# Refining a nanobody against a nickel transport protein

Target, a nickel transport protein from Alphaproteobacteria: MTIRLTAVAVALLAAGAAHAHEPRKGPNGGTLVDAGAHHVELVASGTDVKVFVSDASDAPVAPDGFKGTAVVLVGGKPTRVTLAPAGGFLSGTLAAPTEGPVKGAVQLTGPDGKTSQAKFD

Starting nanobody: EVQLLESGGGLVQPGGSLRLSCAASGFTLSDSNMSWVRQAPGKGPEWVSGIFNDLGYIYYADSVKGRFTISRDNSKNTLYLQMNSLRAEDTAVYYCAKLEVISRRIYIGYRGQGTLVTVSS

Predicted starting complex, target first:
Amino acid sequence: MTIRLTAVAVALLAAGAAHAHEPRKGPNGGTLVDAGAHHVELVASGTDVKVFVSDASDAPVAPDGFKGTAVVLVGGKPTRVTLAPAGGFLSGTLAAPTEGPVKGAVQLTGPDGKTSQAKFD
Amino acid sequence: EVQLLESGGGLVQPGGSLRLSCAASGFTLSDSNMSWVRQAPGKGPEWVSGIFNDLGYIYYADSVKGRFTISRDNSKNTLYLQMNSLRAEDTAVYYCAKLEVISRRIYIGYRGQGTLVTVSS
């Protein structure tokens, strides 16, 4: 009787352990990663690239005063993106369309002039 | 004038190792974005690994991640590719490339003549 309860608990813990090892899902459908004092979420849809910045508590940070650059791998090919503030996020345009999670890197420079980097592997 | 000279290719058995070198002249390698690109017989070029200096970002193709390591020696103006656990599918001509960015696109601005790597029993 106790062994069956333990097996059910292990199955639930295994599901929880899988979540503990996964990259964090961001509120905008991308992957949320740490970048110094901020969290950064990268979302690519078609040719649009959006970068959302949040604080350590995952509260949104206004993109005003930020600027950035990124390299995004599209079909294994690195593509350069310039990022600028646009209505709650930083925005850029890819030379070719892509969808879903992408690999690459984002470098942001905040209003204080400090740079931070986020890697999406 | 920009020149890139690859060396270190050769015949190696599966599971073996090679270190490719790329001697650069006519520019400062550490100020540039650099990549290794390979072309297998009858196939198109494949991005193997690269350094994006301005982003502090190093990337690897999924097929080589964990086996290949890109590095550089700025005092010798030389780029390296350490290739471990070589497989038959790594057989290709390997090119060192100085990347250029035009608009949102990354191009191979310059490359060398390449060095042949053959992985065979």

The site lies mostly on the target's β-strands, where nonpolar residues such as Val71, Pro78 and Ala105 sit among lysines and an arginine. The nanobody meets it with CDR2, CDR3 and part of its framework. Numbering runs sequentially along each chain, without an antibody scheme.

All structures and outcomes here are a structural model's predictions, plausible but never measured. Each variant is compared with its parent, the best design so far, and only improvements are carried forward.

## 1. Arginine 104 to tryptophan

Would you expect tryptophan at this CDR3 position to loosen the binder's hold?

Result: Yes, the predicted hold loosens. Arg104 pairs backbone to backbone with target Arg80, rests against Thr93, Leu94 and Ala95, and hydrogen-bonds to the Leu94 backbone. The variant cannot be placed reliably, perhaps because a rigid indole cannot follow arginine's slender, polar reach.

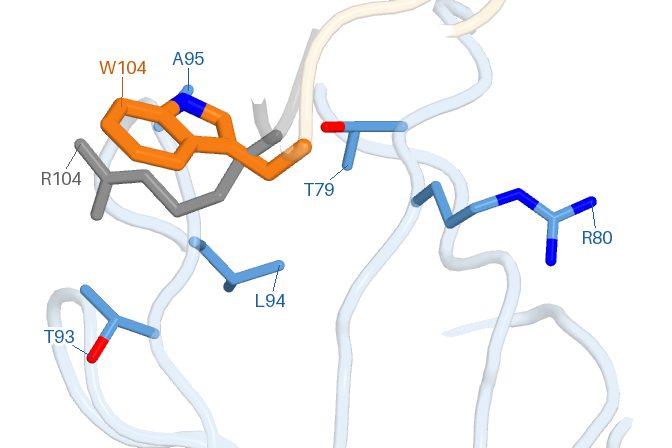
Arginine 104 (gray) to tryptophan (orange), with target Thr79, Arg80, Thr93, Leu94 and Ala95 in blue. These views use one predicted model apiece and draw its polar contacts as dashes; a bond that most other predictions lack is treated as absent in the text.

## 2. Aspartate 54 to serine

If we put serine at this CDR2 position, does the binder hold on any differently?

Result: Yes, it is predicted to lose some hold. Asp54 forms a salt bridge with target Arg80 and a backbone hydrogen bond to Gln107. Serine's contacts are uncertain, but a neutral side chain cannot keep the bridge.

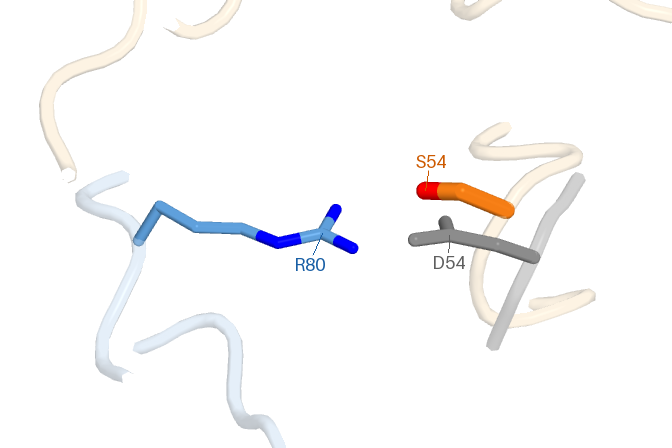
Aspartate 54 to serine, overlaid on the parent's pose beside target Arg80.

## 3. Aspartate 54 to threonine

Is the threonine variant a stronger binder in the model?

Result: No, it is predicted to be weaker. No clear binding arrangement emerges. Threonine adds a methyl group to serine but still offers target Arg80 no charge, which suggests the same cause.

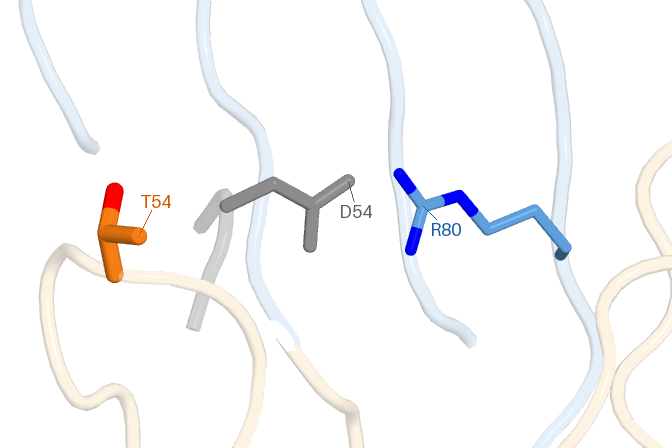
Aspartate 54 to threonine, overlaid on the parent's pose beside target Arg80.

## 4. Valine 101 to proline

Would you expect proline in CDR3 to loosen the hold?

Result: Yes, the modelled hold loosens. Val101 leans on target Arg80, whereas the variant's position is unresolved. Proline restricts the backbone and removes an amide hydrogen, so it may distort the loop.

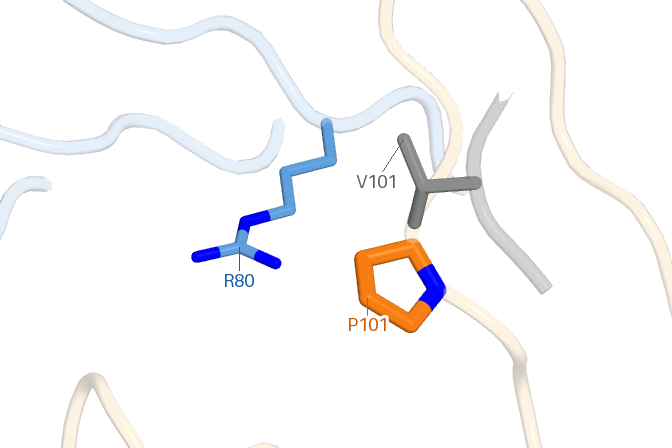
Valine 101 to proline, with target Arg80.

## 5. Phenylalanine 52 to isoleucine

If we swap this CDR2 ring for isoleucine, does the hold change?

Result: Yes, the binder is predicted to hold on better, and this variant becomes the parent. Phe52 touches target Val71 and Pro78. Ile52 keeps only Val71, but binder Tyr57 gains a hydrogen bond to the backbone of target Gly104. The smaller hydrophobic side chain may let the loop settle closer.

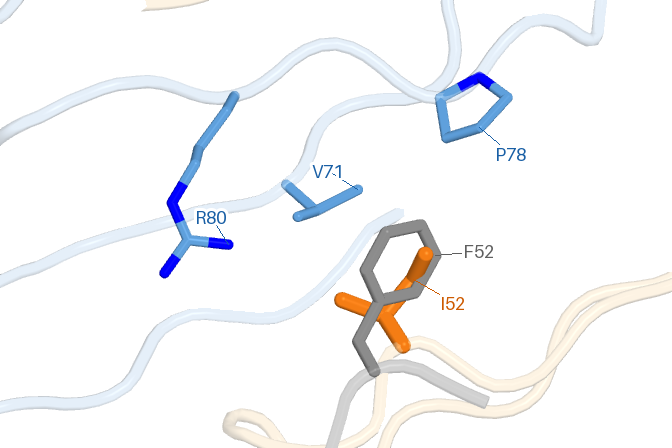
Phenylalanine 52 to isoleucine, with target Val71, Pro78 and Arg80.

## 6. Leucine 55 to tyrosine

Is a variant with tyrosine at this CDR2 position expected to bind more strongly?

Result: No, its predicted binding is far weaker. Leu55 nestles among target Thr69, Ala70, Val71, Ala105, Val106 and Gln107, with a backbone hydrogen bond to Gln117. The variant finds no convincing fit, and tyrosine is probably too long and polar for this patch.

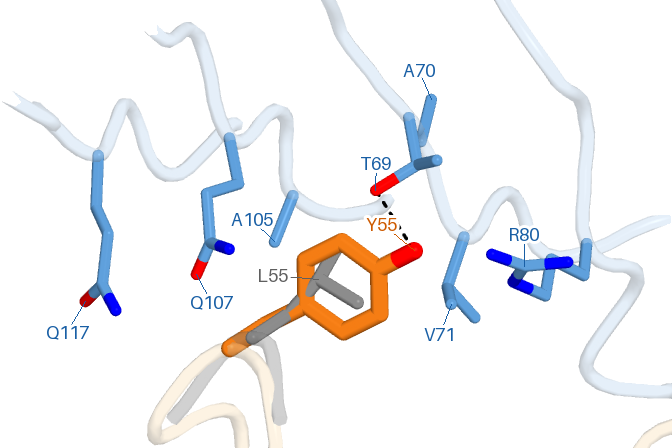
Leucine 55 to tyrosine, with target residues including Thr69, Val71, Ala105 and Gln107.

## 7. Tyrosine 57 to methionine

Would you expect methionine here in CDR2 to loosen the hold?

Result: Yes, the computed hold loosens. Tyr57 lies against target Gly104, Ala105 and Lys119 and hydrogen-bonds to the Gly104 backbone. Methionine's contacts remain unclear, but it lacks both the flat ring and the side-chain hydrogen-bond donor, and either loss could matter.

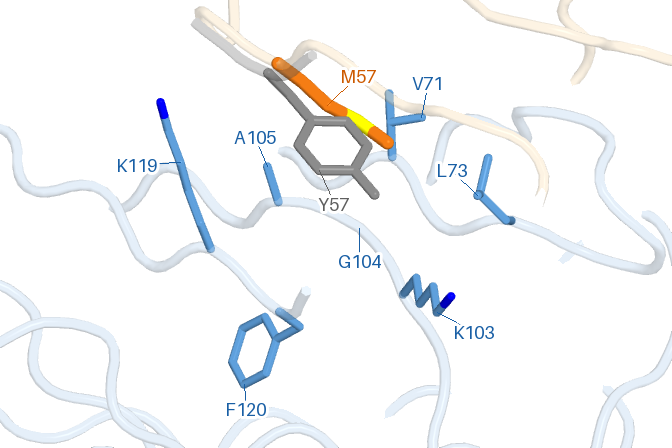
Tyrosine 57 to methionine, with target residues including Gly104, Ala105 and Lys119.

## 8. Leucine 55 to lysine

If we swap in lysine, does the binder hold on any differently?

Result: Yes, it loses much of its predicted hold. Leucine's contacts around target Val71 and Ala105 give way to an uncertain arrangement. Burying a charge there is probably costly, especially on a positively charged site. Both replacements at this position point to a compact, nonpolar side chain.

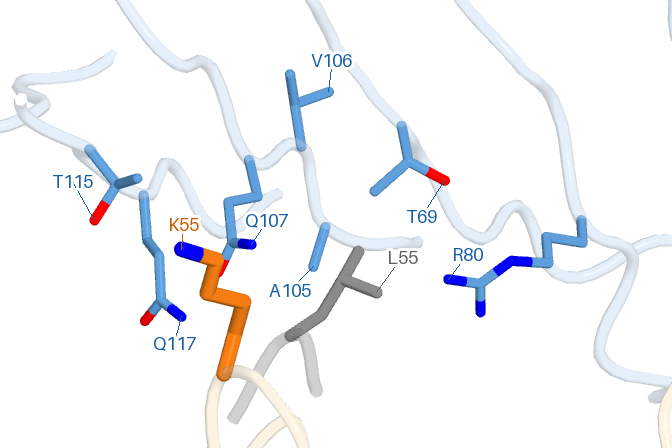
Leucine 55 to lysine, overlaid on the parent's pose near target Thr69, Arg80, Ala105 and Gln107.

## 9. Aspartate 54 to serine, alongside Ile52

Is the serine variant predicted to be stronger now that the parent carries Ile52?

Result: No, it is far weaker in the model. In this parent, Asp54's contact is the salt bridge with target Arg80, and without it the binder again cannot be placed with confidence. The charge appears to matter in both backgrounds.

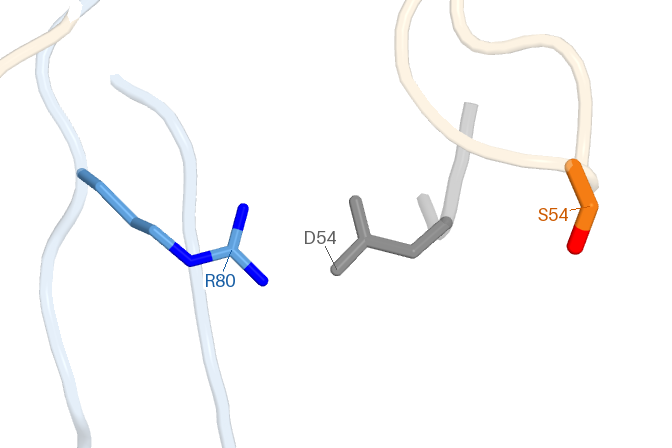
Aspartate 54 to serine, overlaid on the Ile52 parent's pose beside target Arg80.

## 10. Arginine 105 to aspartate

Would you expect reversing this CDR3 charge to loosen the hold?

Result: No, the predicted hold tightens, and Asp105 joins Ile52 in the parent. Arg105 has no consistent partner on the target, while Asp105 forms a salt bridge with target Lys77. Binder Ile106 also gains a backbone hydrogen bond to that lysine. Turning a possible repulsion into an attraction may help anchor the loop.

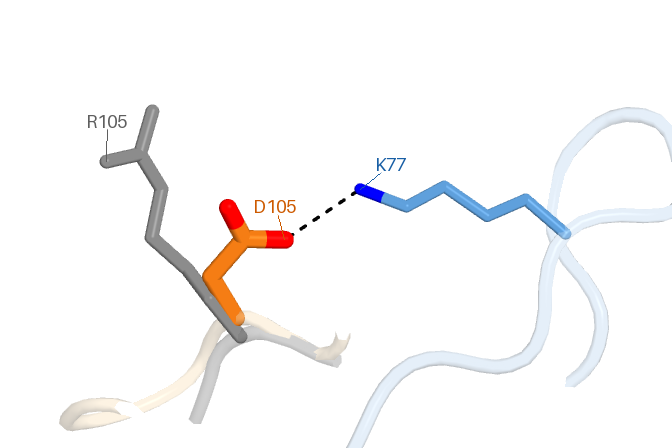
Arginine 105 to aspartate beside target Lys77, with the earlier binder overlaid on the variant's pose.

## 11. Tyrosine 59 to methionine

If methionine takes this CDR2 position, does the hold change?

Result: Yes, the modelled hold falls sharply. Tyr59 spans target Leu73 and Pro78, while Met59 reaches only Leu73. Aromatic rings stack well against proline, so losing that contact is a plausible cause.

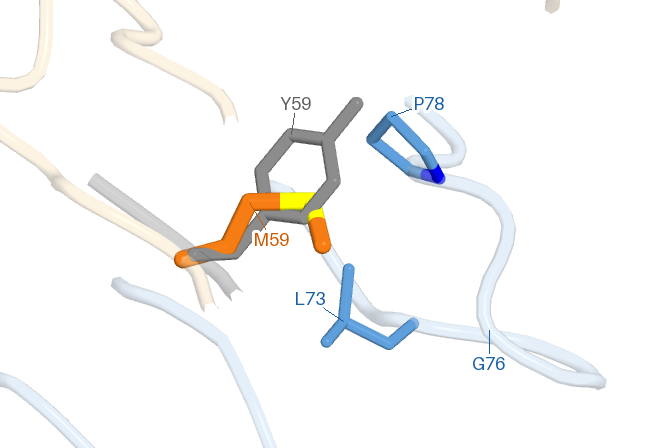
Tyrosine 59 to methionine, with target Leu73, Gly76 and Pro78.

## 12. Aspartate 54 to histidine

Is the histidine variant expected to be a stronger binder?

Result: No, it is predicted to be far weaker. Its contacts are undetermined, but histidine is bulkier and mostly neutral, a poor substitute in the salt bridge with target Arg80. Like serine and threonine, it lacks the negative charge.

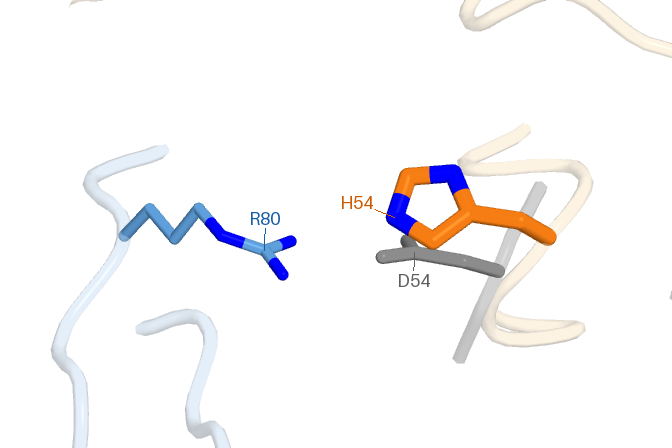
Aspartate 54 to histidine, overlaid on the parent's pose beside target Arg80.

## 13. Tyrosine 57 to tryptophan

Would you expect a larger ring here to loosen the hold?

Result: No, the computed hold tightens, and Trp57 is kept. It gives up tyrosine's contact with target Val71 and hydrogen bond to Gly104, but still covers Gly104, Ala105 and Lys119, extends to Leu73 and Lys103, and hydrogen-bonds to Asp121. Elsewhere, binder Val101 regains target Arg80, and binder Ile106 trades target Thr79 for Val71. Unlike methionine, tryptophan keeps a flat face and a donor, and its greater breadth may explain the gain.

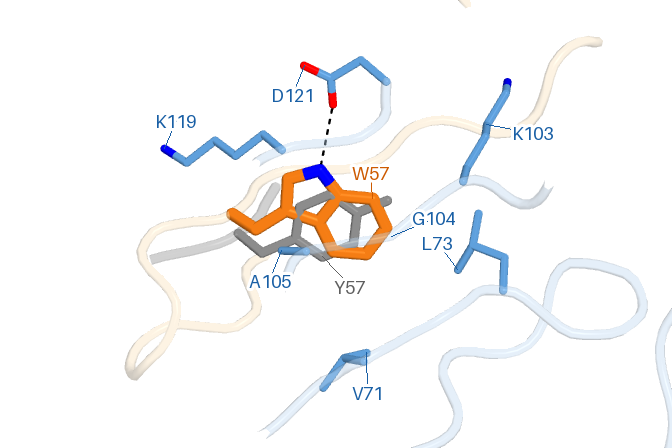
Tyrosine 57 to tryptophan, with target residues including Leu73, Lys103, Gly104, Lys119 and Asp121.

## 14. Tyrosine 59 to asparagine

If we swap in asparagine, does the binder hold on any differently?

Result: Yes, its predicted hold is far poorer. The model settles on no dependable arrangement. A short, polar amide probably cannot cover target Leu73 and Pro78 as the ring does.

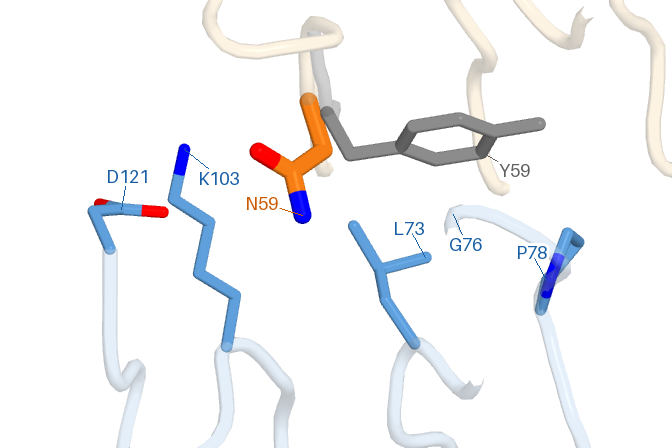
Tyrosine 59 to asparagine, overlaid on the parent's pose near target Leu73, Gly76 and Pro78.

## 15. Tyrosine 59 to glutamine

Does the longer amide make a stronger binder in the model?

Result: No, predicted binding is again far weaker. The variant's placement is doubtful, and extra reach does not seem to replace the ring against target Leu73 and Pro78. Methionine, asparagine and glutamine all lack an aromatic face, the likeliest shared explanation.

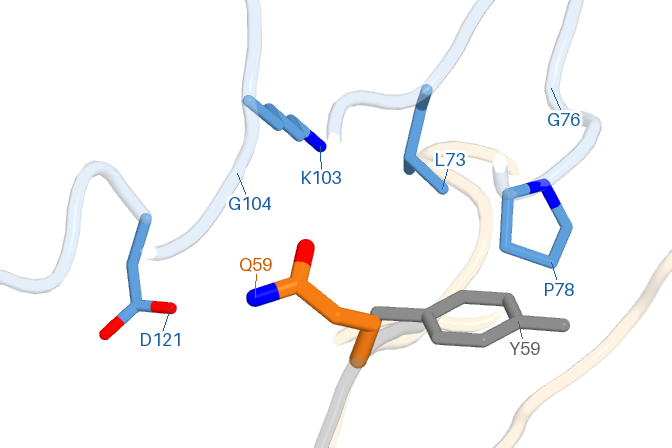
Tyrosine 59 to glutamine, overlaid on the parent's pose near target Leu73, Gly76 and Pro78.

## The best design and what this target wants

The best design combines phenylalanine 52 to isoleucine, tyrosine 57 to tryptophan and arginine 105 to aspartate. It is predicted to bind far better than the start, with a confidently modelled interface.

Final nanobody: EVQLLESGGGLVQPGGSLRLSCAASGFTLSDSNMSWVRQAPGKGPEWVSGIINDLGWIYYADSVKGRFTISRDNSKNTLYLQMNSLRAEDTAVYYCAKLEVISRDIYIGYRGQGTLVTVSS

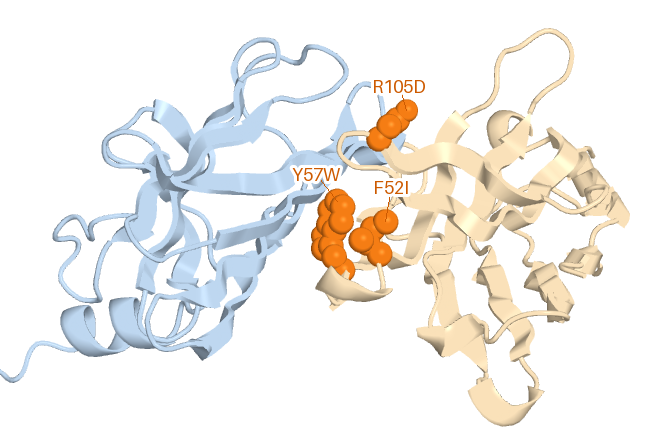
The final complex, with the target pale blue, the binder pale orange and the replaced side chains Ile52, Trp57 and Asp105 as orange spheres.

The predictions favor a hydrophobic CDR2 surface: compact aliphatic side chains at binder positions 52 and 55 around target Val71, a broad ring with a hydrogen-bond donor at 57, and an aromatic ring at 59 across target Leu73 and Pro78. Binder Trp47 and Ile106 also meet Pro78, though neither is varied.

Around that core, they favor acidic partners for the target's positive charges. Binder Asp105 pairs with target Lys77, and the unvaried binder Asp62 with target Lys103. Asp54 is preferred to every replacement tried, although its earlier bridge to target Arg80 is not among the final contacts.

The predictions argue against removing the binder's charge at 54, placing tyrosine or lysine at 55, giving up the rings at 57 and 59, or introducing proline at 101 or tryptophan at 104.